# A minibinder's interface with an ArsR family regulator

The target was an ArsR family transcriptional regulator from Herbaspirillum, possibly just one domain of it.

Target sequence: MNDYEKMQRADLRLRVLQVLSSVPGYRANESLVRQQLLERYAHALSQDALRGELAWLNEQGLLTYQGSDIVLASITQRGQDCAAGLVQVPGVKRPGPDEMLVAAGIGILRQL

Starting binder: QNFKLLEDPTEEEFIDLYRALVEAMRKKGINVDANKVEASIPIYKNYFSAIKAGKGDTKKGKKLVRDLYKEFLEAYEKLMQ

In silico complex, binder last:
């Protein structure tokens, strides 16, 4: 895999975590994740491609998922920290400073 | 502390409100991870000026900081009622 492809996948992985971090309950089915990736980040990918990234993210401890017909993904605390820039995971893009500020603020405000 | 609505909060003013909000949440029994709070503060400090600069769009960058500060202040005032 060349450097450009690694960067594209690292970006996609960050956006999956950001989608899951932004939904109430911190979990979503595949259809919602695919819809949000397309609408928010213009990432169009097949169900199989998404399942590949979910498996990789699960292996890193950043999310869990279950089901075979309808896959339900749940972000872990480590995954939320990664999406917020508090933890660096090789293979996941680091969020920008503005994204880190917003993530920290949303995280605090949601505890209310 | 007395916190005011500010159009262009400084780094210190932003951080002071953030810490006060977290403490008010803890006093109300809201579970807030102290380690995450302290981990986020260096990020705010290291990047505060860059965020305000907005990649050359300072109006946008300042608005982001002001809007978040306002959200924190409103939450803080609610907790202190």
């Amino acid at each position: 895999m060349n450097d450009y492809e690694k960067m594209q996948r690292a970006d996609l992985r960050l956006r999956v975590l950001q989608v899951l971090s932004s939904v109430p309950g911190y979990r979503a089915n595949e259809s919602l994740v695919r819809q949000q990736l397309l609408e928010r980040y213009a990432h169009a990918l097949s169900q199989d491609a998404l399942r590949g990234e979910l498996a990789w993210l699960n292996e890193q401890g950043l999310l869990t998922y279950q089901g075979s017909d309808i896959v339900l993904a749940s972000i872990t605390q480590r995954g939320q920290d990664c999406a917020a820039g508090l933890v660096q995971v090789p293979g996941v893009k680091r969020p920008g400073p503005d994204e880190m500020l917003v993530a920290a603020g949303i995280g605090i405000l949601r505890q209310l | 502390q007395n916190f005011k609505l500010l159009e262009d909060p400084t780094e210190e003013e932003f951080i002071d409100l953030y810490r006060a909000l977290v403490e008010a949440m803890r006093k109300k029994g809201i579970n807030v991870d102290a380690n995450k709070v302290e981990a986020s503060i260096p990020i705010y400090k290291n990047y505060f000026s860059a965020i305000k600069a907005g990649k050359g769009d300072t109006k946008k960058g300042k608005k982001l900081v002001r809007d978040l500060y306002k959200e924190f202040l409103e939450a803080y005032e609610k907790l202190m009622q």

All structures and binding outcomes here are computed predictions, with no experimental measurements behind them.

## The binder's loop and helical faces

The first variant changed binder Ile30, which lay against target Gln111, to Leu, and Leu64, against target Leu101 and Val102, to Glu. With these mutations, the target was predicted to be held more weakly than by the starting design, which remained the current lead. No reliable binding geometry emerged, though a charge beside hydrophobic side chains was plausibly costly.

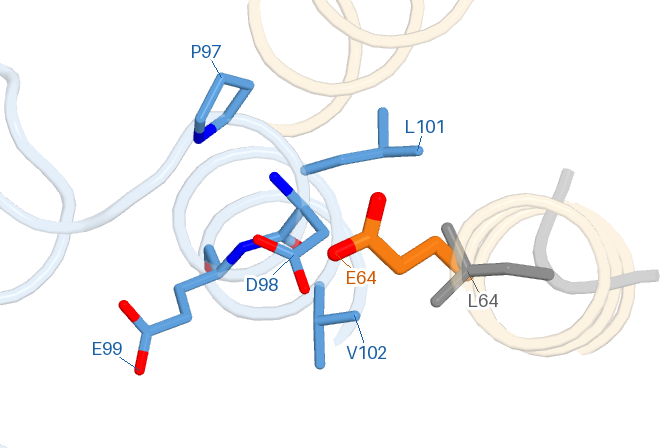
Leu64 to Glu, overlaid on the earlier pose near target Pro97, Asp98, Leu101 and Val102, with the old side chain gray, the new one orange and target residues blue. Dashes in these pictures mark polar contacts in a single prediction; only those that persist from model to model count as bonds in the text.

Next came Lys36 to Arg and Tyr44 to Glu. The lysine had touched target Gln77 and formed a salt bridge with Asp81; the tyrosine had covered target Leu101 and Ala104. In prediction, this form performed worse than the current lead. Its placement was uncertain, but since Arg kept the charge, losing the aromatic ring seemed the likelier problem.

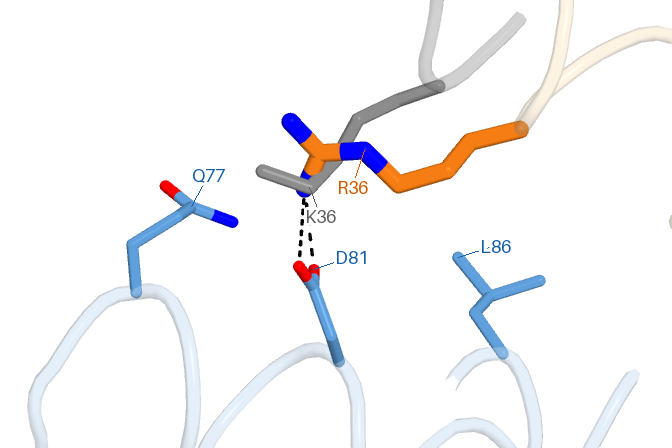
Lys36 to Arg, with target Gln77, Asp81 and Leu86.

Tyr18, resting on target Ile108, became Ile, while Ala75, grazing target Leu109 and Leu112, became Val. The modeled complex suggested looser binding, without settling on a pose. Ile has less reach than Tyr, and β-branched Val suits helices less than Ala; either could have mattered.

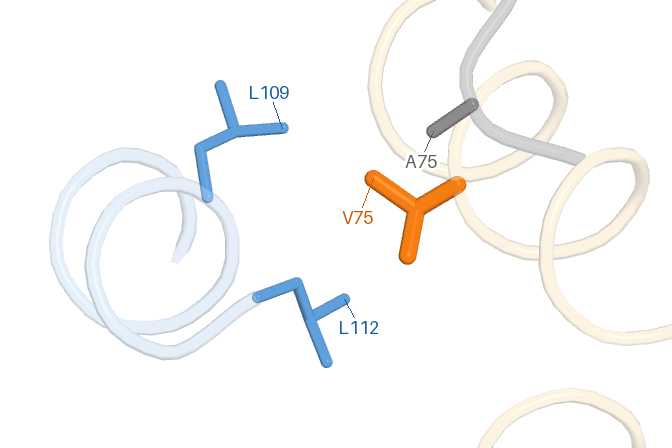
Ala75 to Val, with target Leu109 and Leu112.

Asn31 to Gln, at a loop position skimming target Gln111, accompanied Ala75 to Pro, beside target Leu109 and Leu112. The change seemed to hurt predicted binding. The new contacts were unresolved, but proline lacks a backbone NH and may have distorted the binder's third helix.

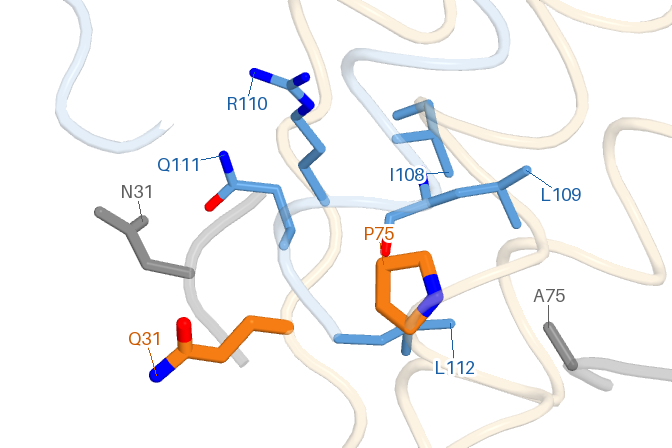
Ala75 to Pro and Asn31 to Gln, overlaid on the earlier pose near target Ile108 through Leu112.

The next variant combined Ile51 to Gln, Leu68 to Trp and Ala75 to Trp. Ile51 had met target Pro97, Asp98 and Leu101, Leu68 had met target Leu101 and Gly105, and Ala75 had brushed target Leu109 and Leu112. For predicted binding, this was a step backward. No dependable pose resulted; the bulky rings may have crowded the target helix.

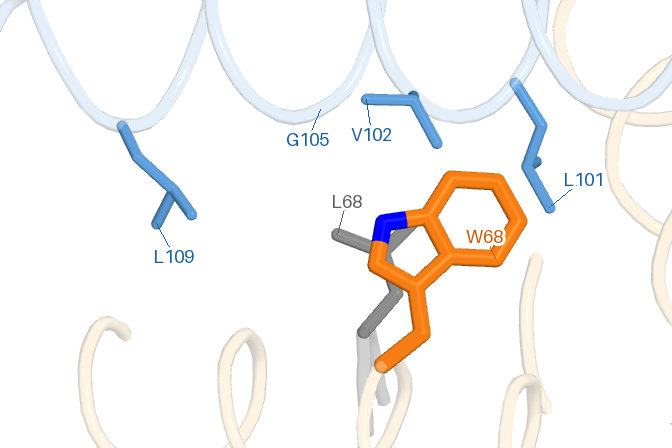
Leu68 to Trp, overlaid on the earlier pose near target Leu101, Val102, Gly105 and Leu109.

Val65 to Glu and Ala75 to Gly altered light contacts, with target Leu101 and with Leu109 and Leu112 respectively, while Leu79 to Met altered a firmer one with target Leu112. Introducing them decreased predicted affinity. The docking was unclear, but a charge near leucine or a helix-loosening glycine could have been responsible.

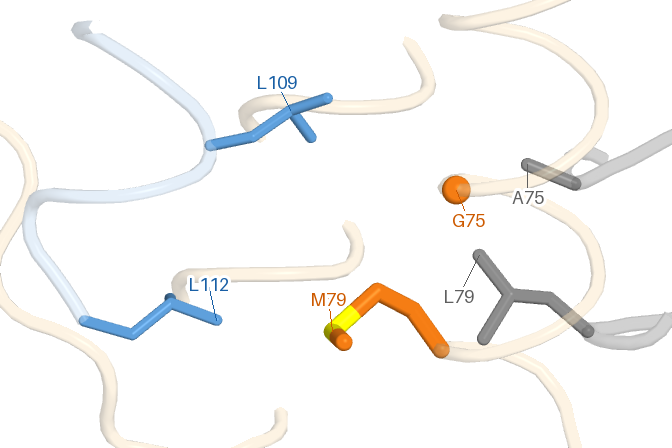
Ala75 to Gly and Leu79 to Met, with target Leu109 and Leu112.

Leu21, just reaching target Ile108, became Met, and Met25, nestled against target Ile108, Gln111 and Leu112, became Ile. If these were adopted, the target was expected to be held more weakly. With no trustworthy pose, one could only infer that shorter, branched Ile might not span the surface Met25 had covered.

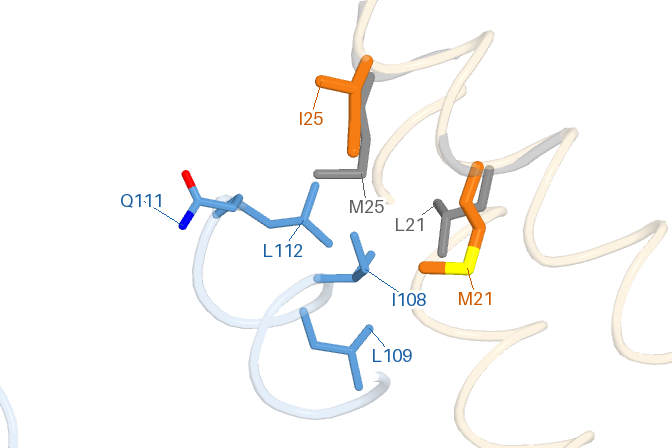
Met25 to Ile and Leu21 to Met, overlaid on the earlier pose near target Ile108, Leu109, Gln111 and Leu112.

## The surface around target Leu86 and Leu101

Tyr47 to Ile replaced a ring lying on target Pro97 and Met100, and Leu68 to Asn replaced a contact with target Leu101 and Gly105. This form performed worse in prediction than the current lead. Its position was undetermined, but both mutations plausibly reduced nonpolar coverage.

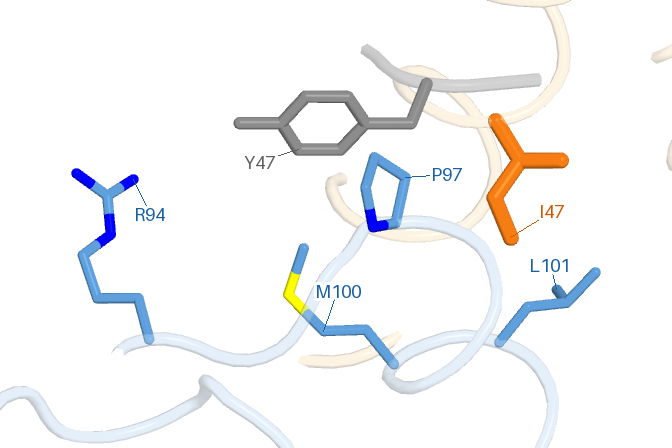
Tyr47 to Ile, overlaid on the earlier pose near target Arg94, Pro97, Met100 and Leu101.

Ile43, seated against target Leu86 and Met100, became Asn, and Leu64, against target Leu101 and Val102, became Ala. Modeling suggested looser binding and gave no firm arrangement. Polar Asn and small Ala probably left these hydrophobic patches poorly covered.

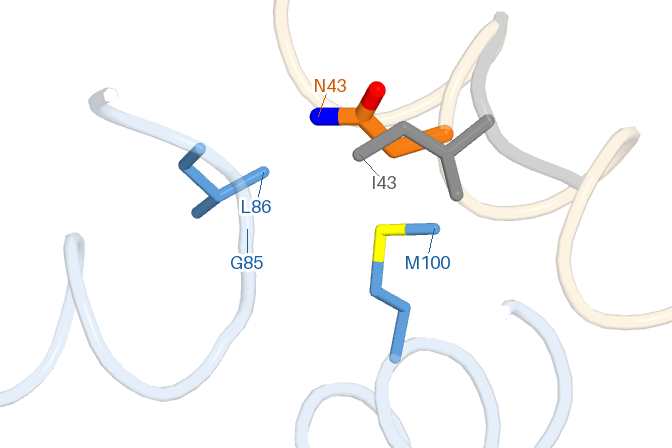
Ile43 to Asn, overlaid on the earlier pose near target Gly85, Leu86 and Met100.

Ala39 to Arg, at the fringe of target Leu86, came with Ile43 to Gly, against target Leu86 and Met100. The pair seemed to hurt computed binding. Contacts could not be assigned, though glycine would both remove a hydrophobic side chain and make the helix more flexible.

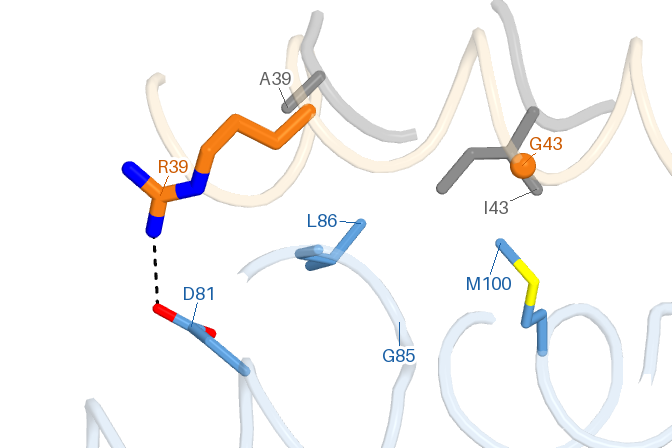
Ala39 to Arg and Ile43 to Gly, with target Asp81, Gly85, Leu86 and Met100.

Val22 to Leu, Tyr44 to Arg and Phe72 to Glu followed. Val22 had grazed target Ile108, Tyr44 had covered target Leu101 and Ala104, and Phe72 had lain over target Gly105 and Leu109. Predicted binding fell behind the current lead, still the starting design. No convincing pose appeared; exchanging aromatic rings for charges likely suited this nonpolar face badly.

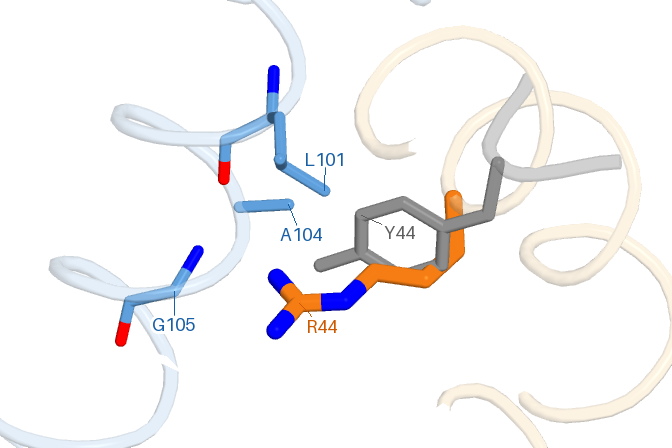
Tyr44 to Arg, overlaid on the earlier pose near target Leu101, Ala104 and Gly105.

Ala39, lightly touching target Leu86, then became Lys, and Tyr47, on target Pro97 and Met100, became Phe. Introducing these increased predicted affinity, and the variant became the current lead. Lys39 leaned on target Leu86, presumably through its methylene groups, while Phe47 met target Pro97, Asp98 and Leu101. Dropping the hydroxyl may have let the ring settle differently, though neither mutation was tested alone.

Elsewhere, binder Val22 engaged target Ile108, binder Ile30 reached target Leu112, and binder Lys60 formed a salt bridge with target Asp98. Binder Phe14 and Ile51 lost target Leu101, and Ile51 also lost target Pro97.

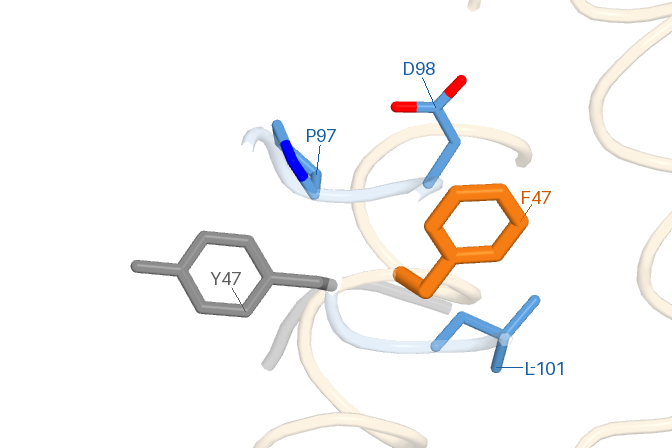
Tyr47 to Phe, with the old binder overlaid on the new pose near target Pro97, Asp98 and Leu101.

## Contacts near target Leu109 and Leu112

Lys39 to Leu, Ala75 to Trp and Leu79 to Ala were made on the new lead. Lys39 had contacted target Leu86, Ala75 had skimmed target Leu109 and Leu112, and Leu79 had rested on target Leu112. With these adopted, the target was predicted to be held far more weakly. The pose was unresolved, but Trp may have been too large and Ala too small.

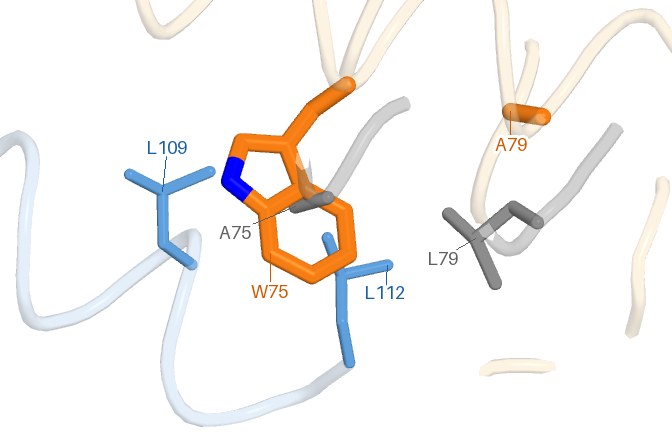
Ala75 to Trp and Leu79 to Ala, with target Leu109 and Leu112.

Glu12 to Lys and Thr58 to Ser, both without steady target contacts, joined Glu71 to Leu, which in the current lead only brushed target Leu109. This form performed better in prediction and became the current lead. Leu71 fitted against target Leu109, while Lys12 and Ser58 still made no lasting contact. A hydrophobic partner for that leucine was the likeliest explanation, although it was not isolated. Binder Ile30 lost target Leu112, and binder Lys60 lost its salt bridge.

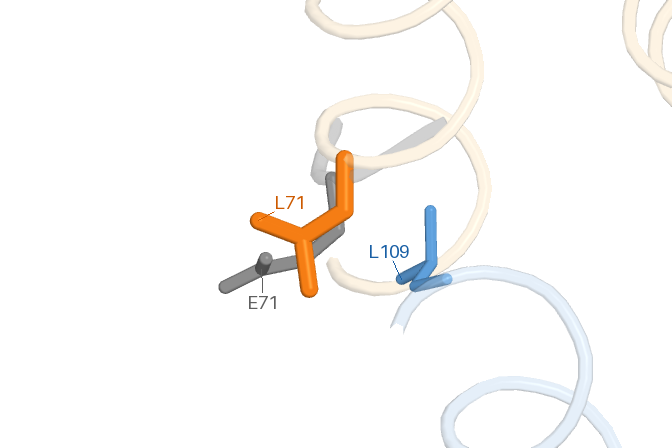
Glu71 to Leu, with target Leu109.

Ile43, against target Leu86 and Met100, became Leu, and Leu79, against target Leu112, became Met. Modeling suggested far looser binding than the current lead, with no credible pose. Both mutations preserved hydrophobicity, so shape may have mattered, but the contacts offered no explanation.

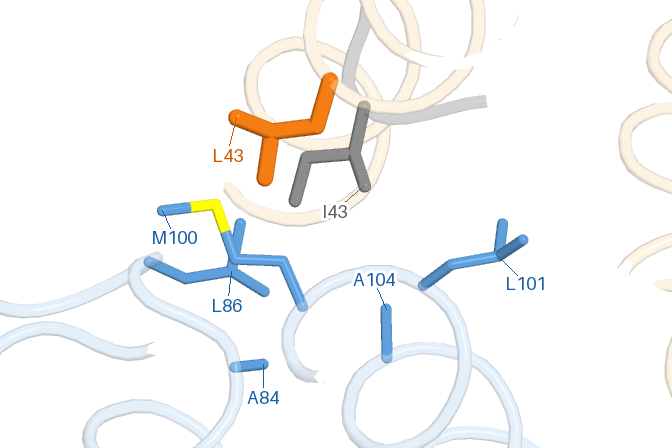
Ile43 to Leu, with target Ala84, Leu86, Met100, Leu101 and Ala104.

## Beside target Asp81 and Asp98

Lys36 to Glu was paired with Leu68 to Ile. The lysine had hydrogen-bonded to target Gln77 and formed a salt bridge with Asp81; the leucine had touched target Leu101 and Gly105. The change seemed to hurt predicted binding severely. Glu36 kept the hydrogen bond but put negative charge beside target Asp81, and Ile68 retained target Leu101 while losing Gly105. Repulsion and poorer fit may both have contributed.

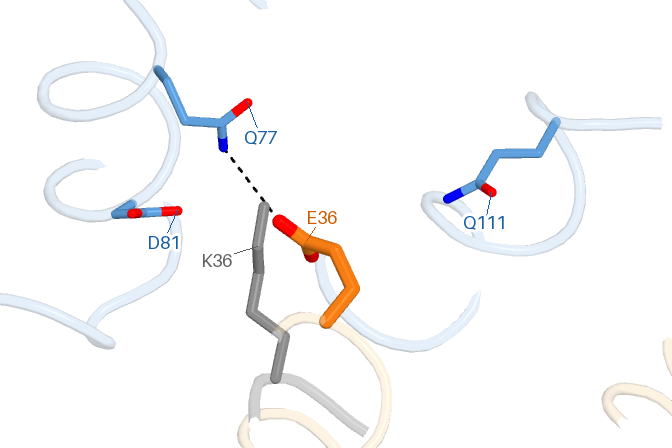
Lys36 to Glu, with target Gln77, Asp81 and Gln111.

Pro42, with no steady target contact, became Ala, and Lys60, by then only grazing target Asp98, became His. For predicted binding, this was a large improvement, and the variant became the current lead. Ala42 still had no stable contact, and His60 stayed marginal to target Asp98. However, binder Asn31 gained a backbone hydrogen bond to target Gln111, and binder Leu64 closed against target Val102. Removing proline may have steadied the second helix, but the mutated residues' own contacts did not explain the gain.

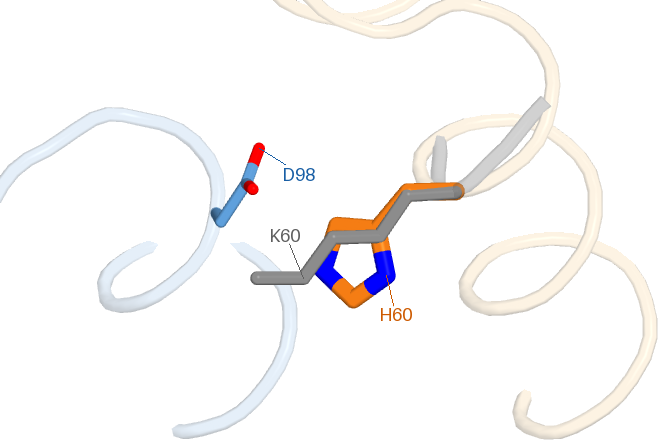
Lys60 to His, with target Asp98.

## The whole interface

That variant was the best overall, predicted to bind far better than the start through a confidently modeled interface. It carried Glu12 to Lys, Ala39 to Lys, Pro42 to Ala, Tyr47 to Phe, Thr58 to Ser, Lys60 to His and Glu71 to Leu.

Final binder: QNFKLLEDPTEKEFIDLYRALVEAMRKKGINVDANKVEKSIAIYKNFFSAIKAGKGDSKHGKKLVRDLYKLFLEAYEKLMQ

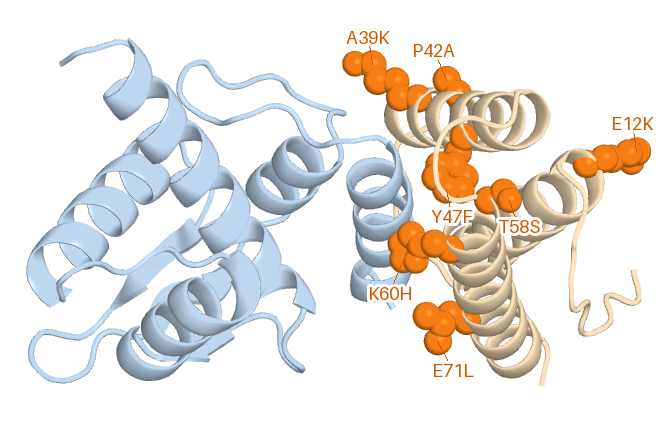
The final complex, with the target pale blue, the binder pale orange and side chains differing from the start as orange spheres.

The predictions favored hydrophobic coverage of the target helix from Pro97 to Gln111 and the adjoining Leu112. Binder Tyr44, Phe47, Leu64 and Leu68 surrounded target Leu101, with Phe47 also covering Pro97. Binder Tyr18, Val22, Met25, Val32 and Phe72 gathered around target Ile108. Binder Leu71 and Phe72 covered target Leu109, Met25 and Leu79 met target Leu112, and Ile43 bridged target Leu86 and Met100.

At the edges, they favored binder Lys36 opposite target Asp81, a loop backbone hydrogen bond to target Gln111, and small, helix-friendly Ala at binder positions 42 and 75. Because mutations always came in groups, the cautions remain inferences: avoid charges at binder positions 44, 64 and 72, an acid at 36, glycine or proline within the helices, and changes of size or branching at 43, 68 and 79.